Researcher: The target is 50S ribosomal protein L7ae from Bacillota bacterium: MDKVYSMLGLGIKARSLRPGETACKEAIKKRKCNCVIIAEDASFNTKKKFKNLCDNYDIECLVFGNKYKLGNSIGKGVISSIAVCDYNLGKAIKDLIKYHL

The starting nanobody is: QVQLVESGGGLVQAGGSLRLSCAASRRTFALYVRAWFRQAPGKEREFVAKIEVFDGDTTYGDSVKGRFTISRDKGKNTVYLQMDSLKPEDTAVYYCAADVSLNGKGSPENYAYWGQGTQVTVSS

Modelled complex:
């Protein structure tokens, strides 16, 4: 759990993340992201919209954490979604999520 | 670790029905995609059906559309495959699979967790 947030902290410093709904949607549509992370406490409608958008662009859509912890990990306020624009970072995050099951 | 266990396989006459079950361990409530694949001798593993648990969205392989139905039991995190109008071509080992992504895909490499398989044999 904490390692995912640490990796997000490294990702924002490396300019490999696009945080927030508007930036995520733009990154998906431009095919500049490798996966999207959505907060567990994001609304049903938010999750549904991102699921459908990610499907259309063949991008993996993950659910992890909560809005406050996601925002805090990257030095921002409440954030419901983050586009991960680095293949290795996205793969590492998915592997860590699997580890916690 | 997550474990998936299939049951319900067996021998059935062509035209008959079977219902497969896939039970997941109690730590599986974050498995948002559940799927069935099958593998006949000498063939590659073939996508059969998936259900995206978040919204109940289902997808079927072309060879089983209209005959097979995937569903789930919300309370027990168990997934079912109802197989009707069975043909000898449906003979295979059936595997259940699961992944942590919100959206699923039709390729085996996209699934993190697999059961050991259950044999389905359809006689003519």

Modeller: Every structure and every effect on binding discussed here is computed, not measured.

Researcher: The first step is F29S+A30L+A112D. Binder Phe29 has no stable contact, Ala30 touches target Leu101, and Ala112 touches target Lys98. Do these swaps strengthen binding?

Modeller: No, predicted binding about matches the start, which stays. Leu30 keeps its neighbour and Asp112 adds a salt bridge to target Lys98, perhaps worth little because both charges are already comfortable in water.

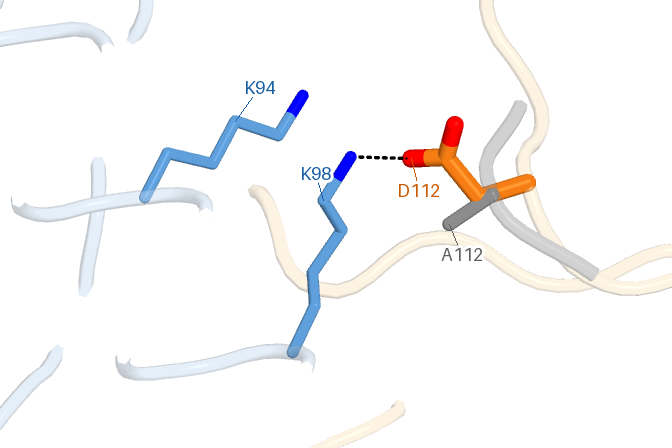
A112D is shown near target Lys94 and Lys98, with the old side chain gray, the new one orange and target residues blue. In every panel, a dashed line is a polar contact in that particular model; the text follows the consensus of the predictions, so the two can differ.

Researcher: Is F29S+A30L alone, changing the same CDR1 pair near target Leu101, worse at binding than the start?

Modeller: No, they're predicted to be comparable, so neither swap is kept. Leu30 now reaches target Glu40 too. Comparing these steps suggests that A112D makes little difference here.

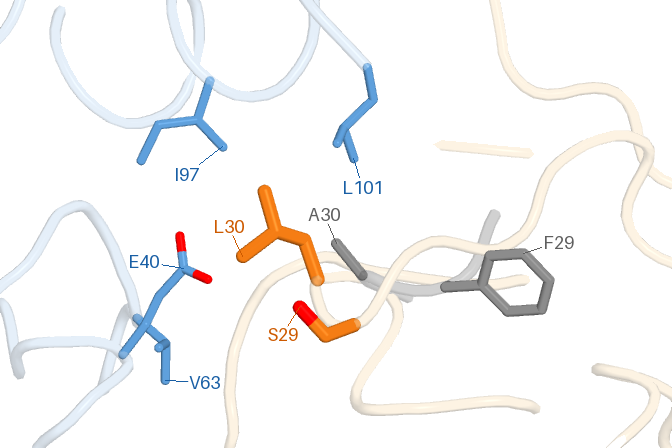
A30L and F29S are shown with target Glu40, Val63, Ile97 and Leu101.

Researcher: Binder Ala30 meets target Leu101, Glu52 pairs with target Lys51 but sits near target Asp55, and Val100 lies against target Ile97 and Lys98. Would A30L+E52L+V100L make the complex more or less stable?

Modeller: More stable, by prediction, and this becomes the best design so far. Leu30 keeps its contact, Leu52 only grazes target Lys51, and Leu100 extends to target Lys94 and Leu101. Less repulsion between acids and fuller coverage of the helix may both help, but neither is isolated.

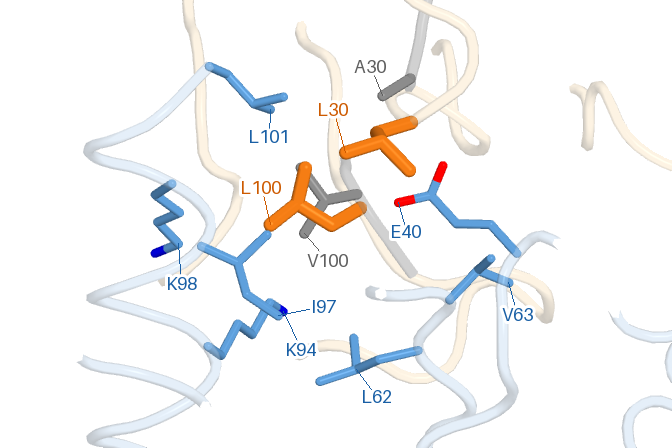
V100L and A30L are shown with target Glu40, Lys94, Ile97, Lys98 and Leu101.

Researcher: In CDR3, Leu102 contacts target Lys47, Cys61 and Val63, Lys105 pairs with target Asp58, Gly106 skims target Glu60 and Lys94, and Tyr113 hydrogen-bonds to target Lys98's backbone. Does L102V+K105R+G106Y+Y113L bring stronger binding?

Modeller: No, predicted binding weakens greatly. Val102 retains a backbone bond to target Cys61, and Arg105 keeps the salt bridge but loses the surrounding packing. Tyr106 finds no partner, and Leu113 drops the hydrogen bond. Those losses could explain the fall.

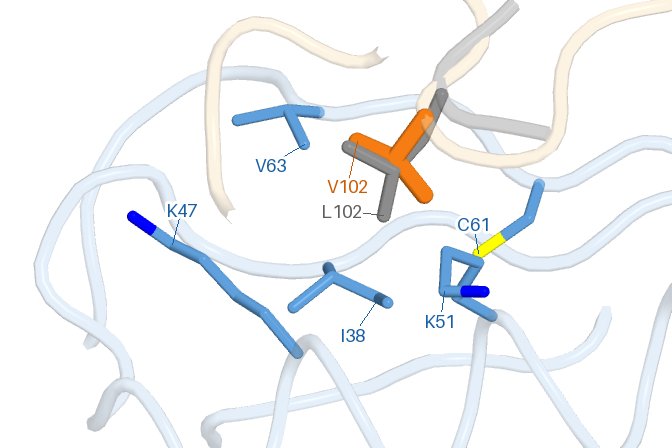
L102V is shown among target Lys47, Lys51, Cys61 and Val63.

Researcher: Binder Tyr32 rests on target Val63, Arg34 has no lasting contact, and Ala112 touches target Lys98. Is Y32S+R34M+A112D worse at binding than the best design so far?

Modeller: Yes, far worse in the prediction. Asp112 pairs with target Lys98, but Ser32 leaves target Val63, Leu30 leaves target Leu101, and binder Asp99 loses a salt bridge to target Lys94. The loops may shift, though no single swap can be blamed.

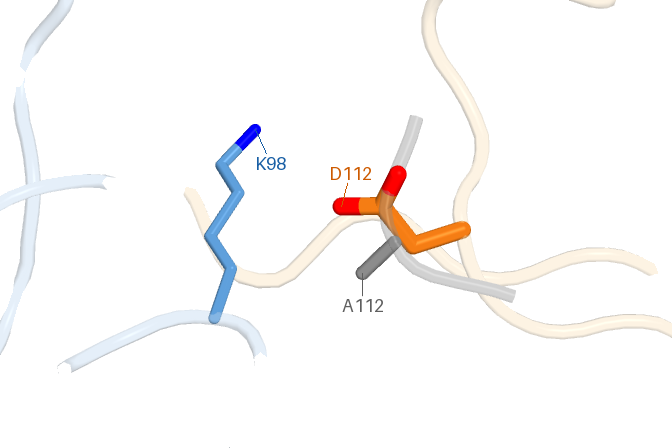
A112D is shown beside target Lys98.

Researcher: Binder Phe29 now brushes target Glu40, while Asp99 pairs with target Lys94 close to the like charge of target Glu60. With F29S+D99S, would the complex be more or less stable?

Modeller: Less stable, as modelled. Neither serine holds onto the target, and binder Asp55 loses its salt bridge to target Lys51. Giving up these attractions may cost more than relieving the repulsion saves.

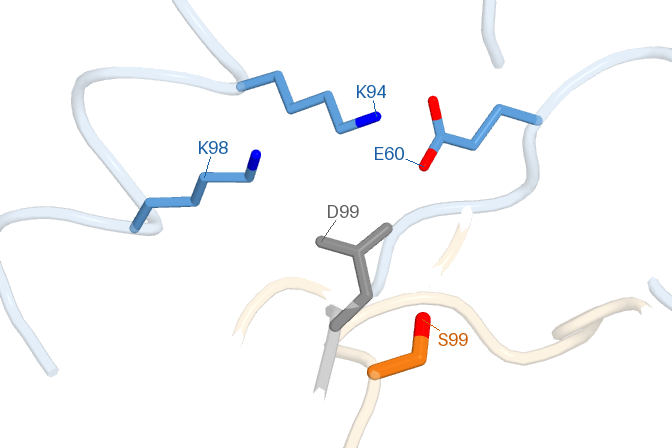
D99S is shown with target Glu60, Lys94 and Lys98.

Researcher: F29S+A112D changes the binder residues beside target Glu40 and Lys98. Does it strengthen binding?

Modeller: No, computed binding drops sharply. Ser29 has no stable partner and Asp112 pairs with target Lys98. Elsewhere, binder Asp55 and Asn103 lose packing against target Lys51, and Asn103 against target Cys61. These shifts don't clearly explain so large a drop.

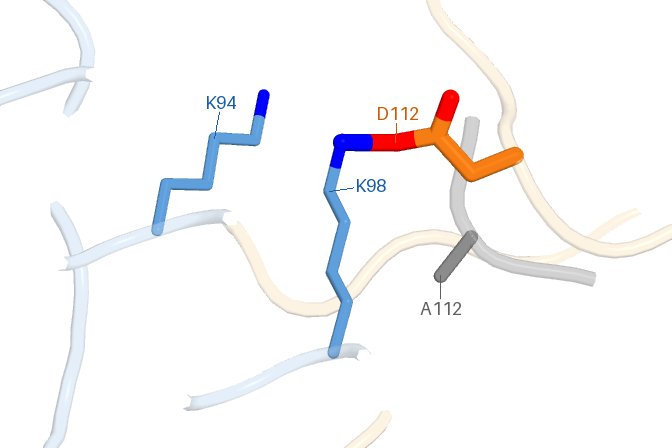
A112D is shown alongside target Lys94 and Lys98.

Researcher: F29S+S107R+A112D also changes binder Ser107, which has no regular contact with the target. Is that worse than the best design so far?

Modeller: Yes, it's predicted to bind worse, though by less. Asp112 again pairs with target Lys98, while binder Asp55 and Asp57 lose their salt bridges to target Lys51. Arg107 seems to soften the loss, but it has no contact to show why.

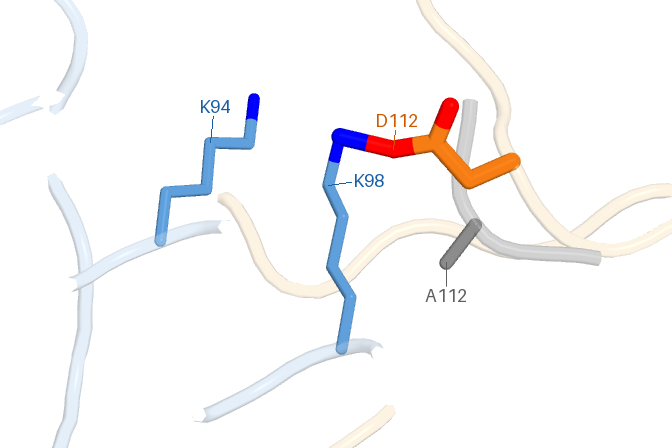
A112D is shown with target Lys94 and Lys98.

Researcher: Binder Tyr32 touches target Val63, Asn110 grazes target Lys94 and Lys98, and Tyr113 bonds to target Lys98's backbone. Would Y32K+N110L+Y113K make the complex more or less stable?

Modeller: Less stable, the prediction says. Lys32 pairs with target Glu40, Leu110's backbone bonds to target Lys98, and Lys113 bonds to target Leu101's backbone. Binder Asp99 trades target Lys94 for Lys98. Flexible lysines may be poor substitutes for the aromatic rings, despite the new polar contacts.

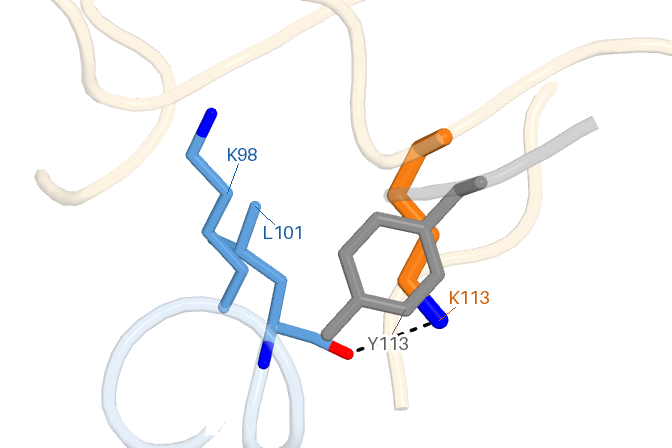
Y113K is shown with target Lys98 and Leu101.

Researcher: Binder Asp55 pairs with target Lys51. Binder Asn103 hydrogen-bonds to the target's own Asp55 and to its backbone at Ile59 and Cys61. Does D55Y+N103S bring stronger binding?

Modeller: No, it's predicted to be much weaker, with a placement too uncertain to read contacts from. Serine may be too short for asparagine's hydrogen bonds, and tyrosine cannot form the salt bridge. The best design so far still carries only A30L+E52L+V100L.

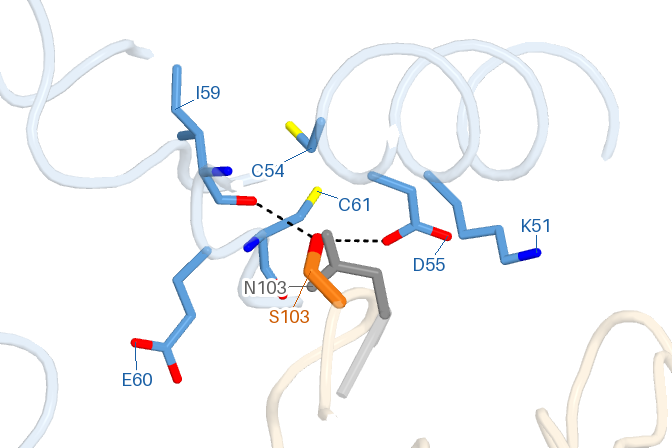
N103S is shown with target Lys51, Asp55, Ile59 and Cys61.

Researcher: Binder Phe29, Tyr32 and Ala112 lie by target Glu40, Val63 and Lys98 respectively, and Gly104 has no stable contact. Is F29S+Y32S+G104A+A112D worse at binding?

Modeller: No, it's predicted to be better, and all four swaps carry forward. Ser29 hydrogen-bonds to target Glu40, Ser32 skims target Val63, Leu30 reaches target Phe64, and Asp112 pairs with target Lys94 and Lys98. Since F29S+A112D fares badly, the difference lies in Y32S, G104A or both. A smaller residue 32 might let CDR1 settle, while Ala104, without a target contact, might stiffen CDR3.

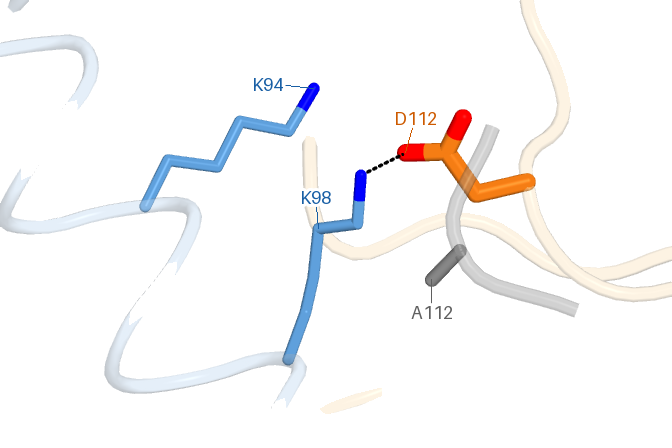
A112D is shown near target Lys94 and Lys98.

Researcher: Binder Thr28 now touches target Leu101, and Asp99 sits near target Glu60 without its former salt bridge. Would T28M+D99W make the complex more or less stable?

Modeller: About equally stable by prediction, so it isn't kept. Trp99 hydrogen-bonds to target Glu60 and lies against target Leu62 and Lys98. However, Met28 disengages and Leu30 loses target Phe64 and Leu101, so gains and losses may cancel.

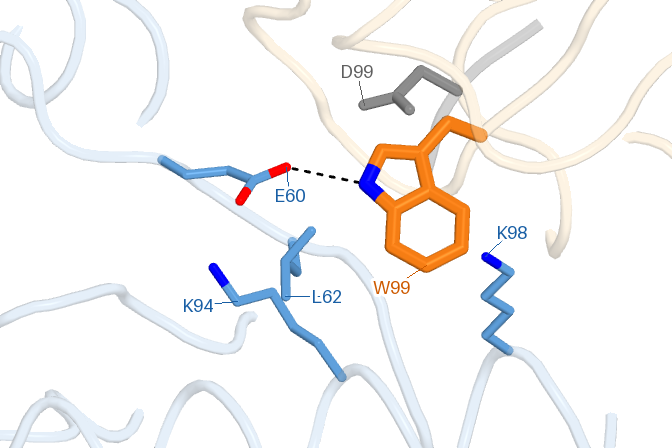
D99W is shown among target Glu60, Leu62, Lys94 and Lys98.

Researcher: D99S+G106P replaces that same acid near target Glu60, along with binder Gly106, now without a contact. Does it strengthen binding?

Modeller: Yes, stronger binding is predicted, making this the best design so far. Neither new residue holds the target, but binder Tyr113 regains its bond to target Lys98's backbone and Leu30 reaches target Val63. Unlike in the earlier D99S step, Asp99 has no salt bridge to lose, so removing it may simply relieve repulsion. Proline may also steady the loop.

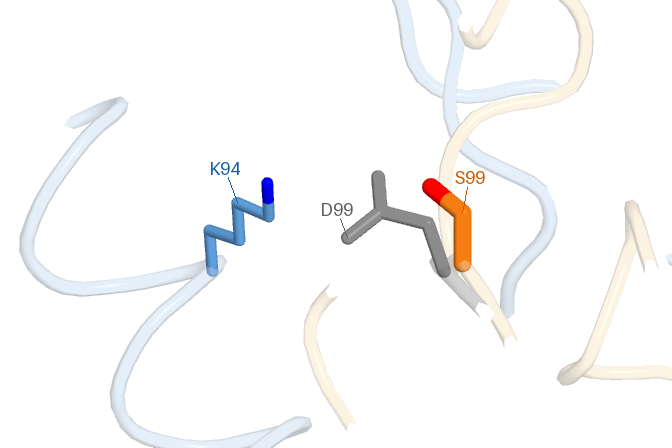
D99S is shown with target Lys94.

Researcher: Binder Ser29 and Ser101 hydrogen-bond to target Glu40 and Glu60 respectively, and Leu52 rests against target Lys51. Is S29T+L52R+S101Q worse at binding?

Modeller: No, the predictions are comparable, and the design stays unchanged. Thr29 and Gln101 preserve the hydrogen bonds, and Arg52 still lies against target Lys51 despite their like charges. Keeping these contacts probably explains the tolerance.

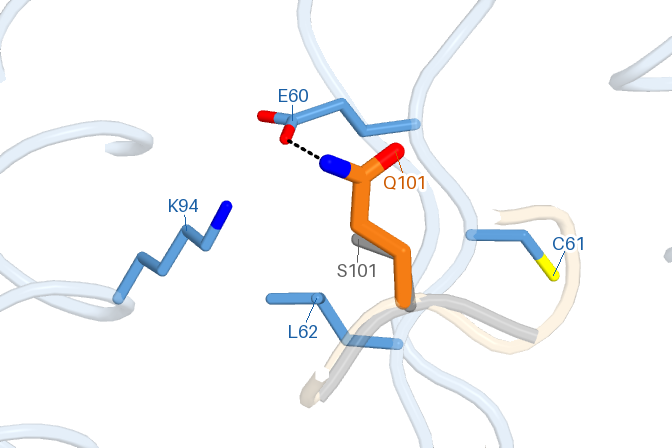
S101Q is shown with target Glu60, Cys61, Leu62 and Lys94.

Researcher: Binder Ser32 just brushes target Val63, while Tyr113 touches target Lys98 and Leu101 and makes its backbone bond. Would S32D+Y113D leave the complex more or less stable?

Modeller: Far less stable, as computed. Asp32 pairs with target Lys47, but Asp113 loses hold of the target, and binder Val2 and Thr28 lose contacts with target Leu101. A short acid probably cannot replace tyrosine's reach and surface, although Asp32 may contribute too.

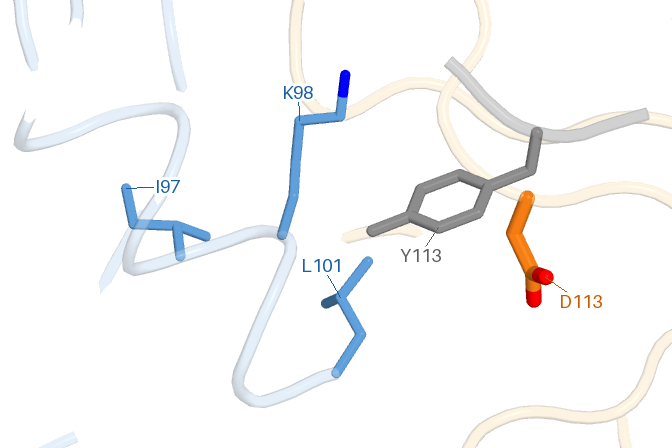
Y113D is shown with target Ile97, Lys98 and Leu101.

Researcher: Binder Ser32 skims target Val63, Leu100 covers target Lys94, Ile97 and Lys98, and Ser101 bonds to target Glu60. Does S32M+L100M+S101Y bring stronger binding?

Modeller: No, predicted binding weakens. Met32 meets target Val63, Met100 keeps leucine's neighbours, and Tyr101 spreads over target Glu60, Leu62 and Lys94. That packing may not repay losing Ser101's hydrogen bond and Asp112's salt bridge to target Lys94, which moves to Lys98.

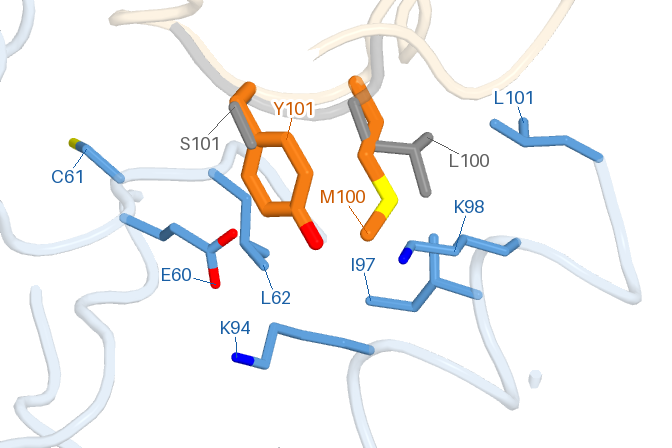
L100M and S101Y are shown with target Glu60, Leu62, Lys94, Ile97 and Lys98.

Researcher: Binder Phe54 lies against target Phe44, Lys47 and Lys48, Leu100 against the helix around target Ile97, and Ser101 and Asn103 make their hydrogen bonds around target Glu60. Is F54L+L100N+S101T+N103F worse at binding?

Modeller: Yes, far worse by prediction. Leu54 keeps those neighbours, but Asn100 leaves the helix for a backbone bond with target Val63. Thr101 and Phe103 touch the target without the old hydrogen bonds. Losing both hydrophobic coverage and polar anchoring is the likely cause.

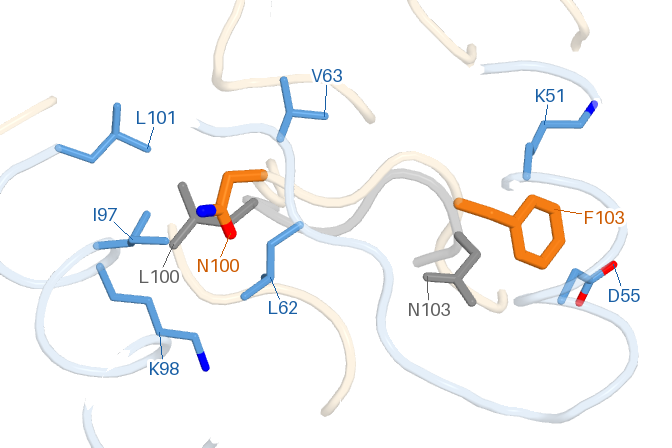
L100N and N103F are shown with target Lys51, Asp55, Val63, Ile97 and Leu101.

Researcher: Which design is best overall?

Modeller: The one carrying F29S+A30L+Y32S+E52L+D99S+V100L+G104A+G106P+A112D. It has a confidently modelled interface and is predicted to bind far better than the start: QVQLVESGGGLVQAGGSLRLSCAASRRTSLLSVRAWFRQAPGKEREFVAKILVFDGDTTYGDSVKGRFTISRDKGKNTVYLQMDSLKPEDTAVYYCAASLSLNAKPSPENYDYWGQGTQVTVSS

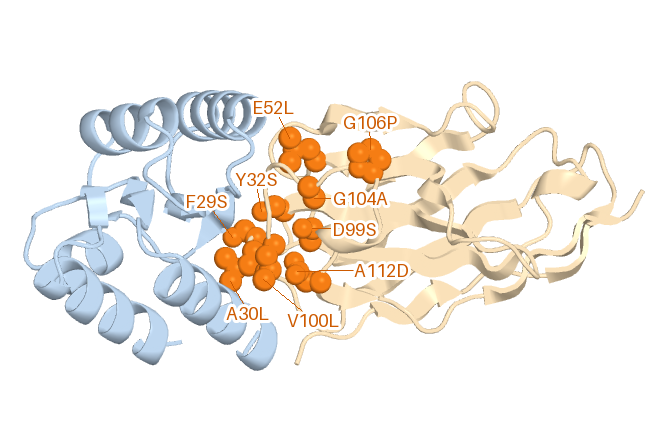
The whole final complex is shown with the target pale blue, the binder pale orange and the changed side chains as orange spheres.

Researcher: What does this target want from a binder?

Modeller: The predictions favor a CDR3 lying along the target's strand, with binder Leu102 bonded backbone to backbone with target Cys61. Beside it, they favor a hydrogen-bonding serine or glutamine at 101 for target Glu60, asparagine at 103 for target Asp55 and the nearby backbone, and lysine at 105 for target Asp58.

Around that core, they favor hydrophobic coverage: binder Leu100 on target Lys94, Ile97 and Lys98, Leu30 on target Val63, Phe64 and Leu101, Phe54 by target Phe44, and Tyr113 at target Lys98. Small residues at binder 29 and 32, uncharged ones at 52 and 99, and Ala104, Pro106 and Asp112 are supported only in combinations.

The predictions disfavor the variants that replace binder Asn103 or Tyr113, put a polar residue at 100 or put an aromatic at 101, though each has other swaps too. A new salt bridge alone is a poor guide, since it can accompany better, similar or much worse predicted binding.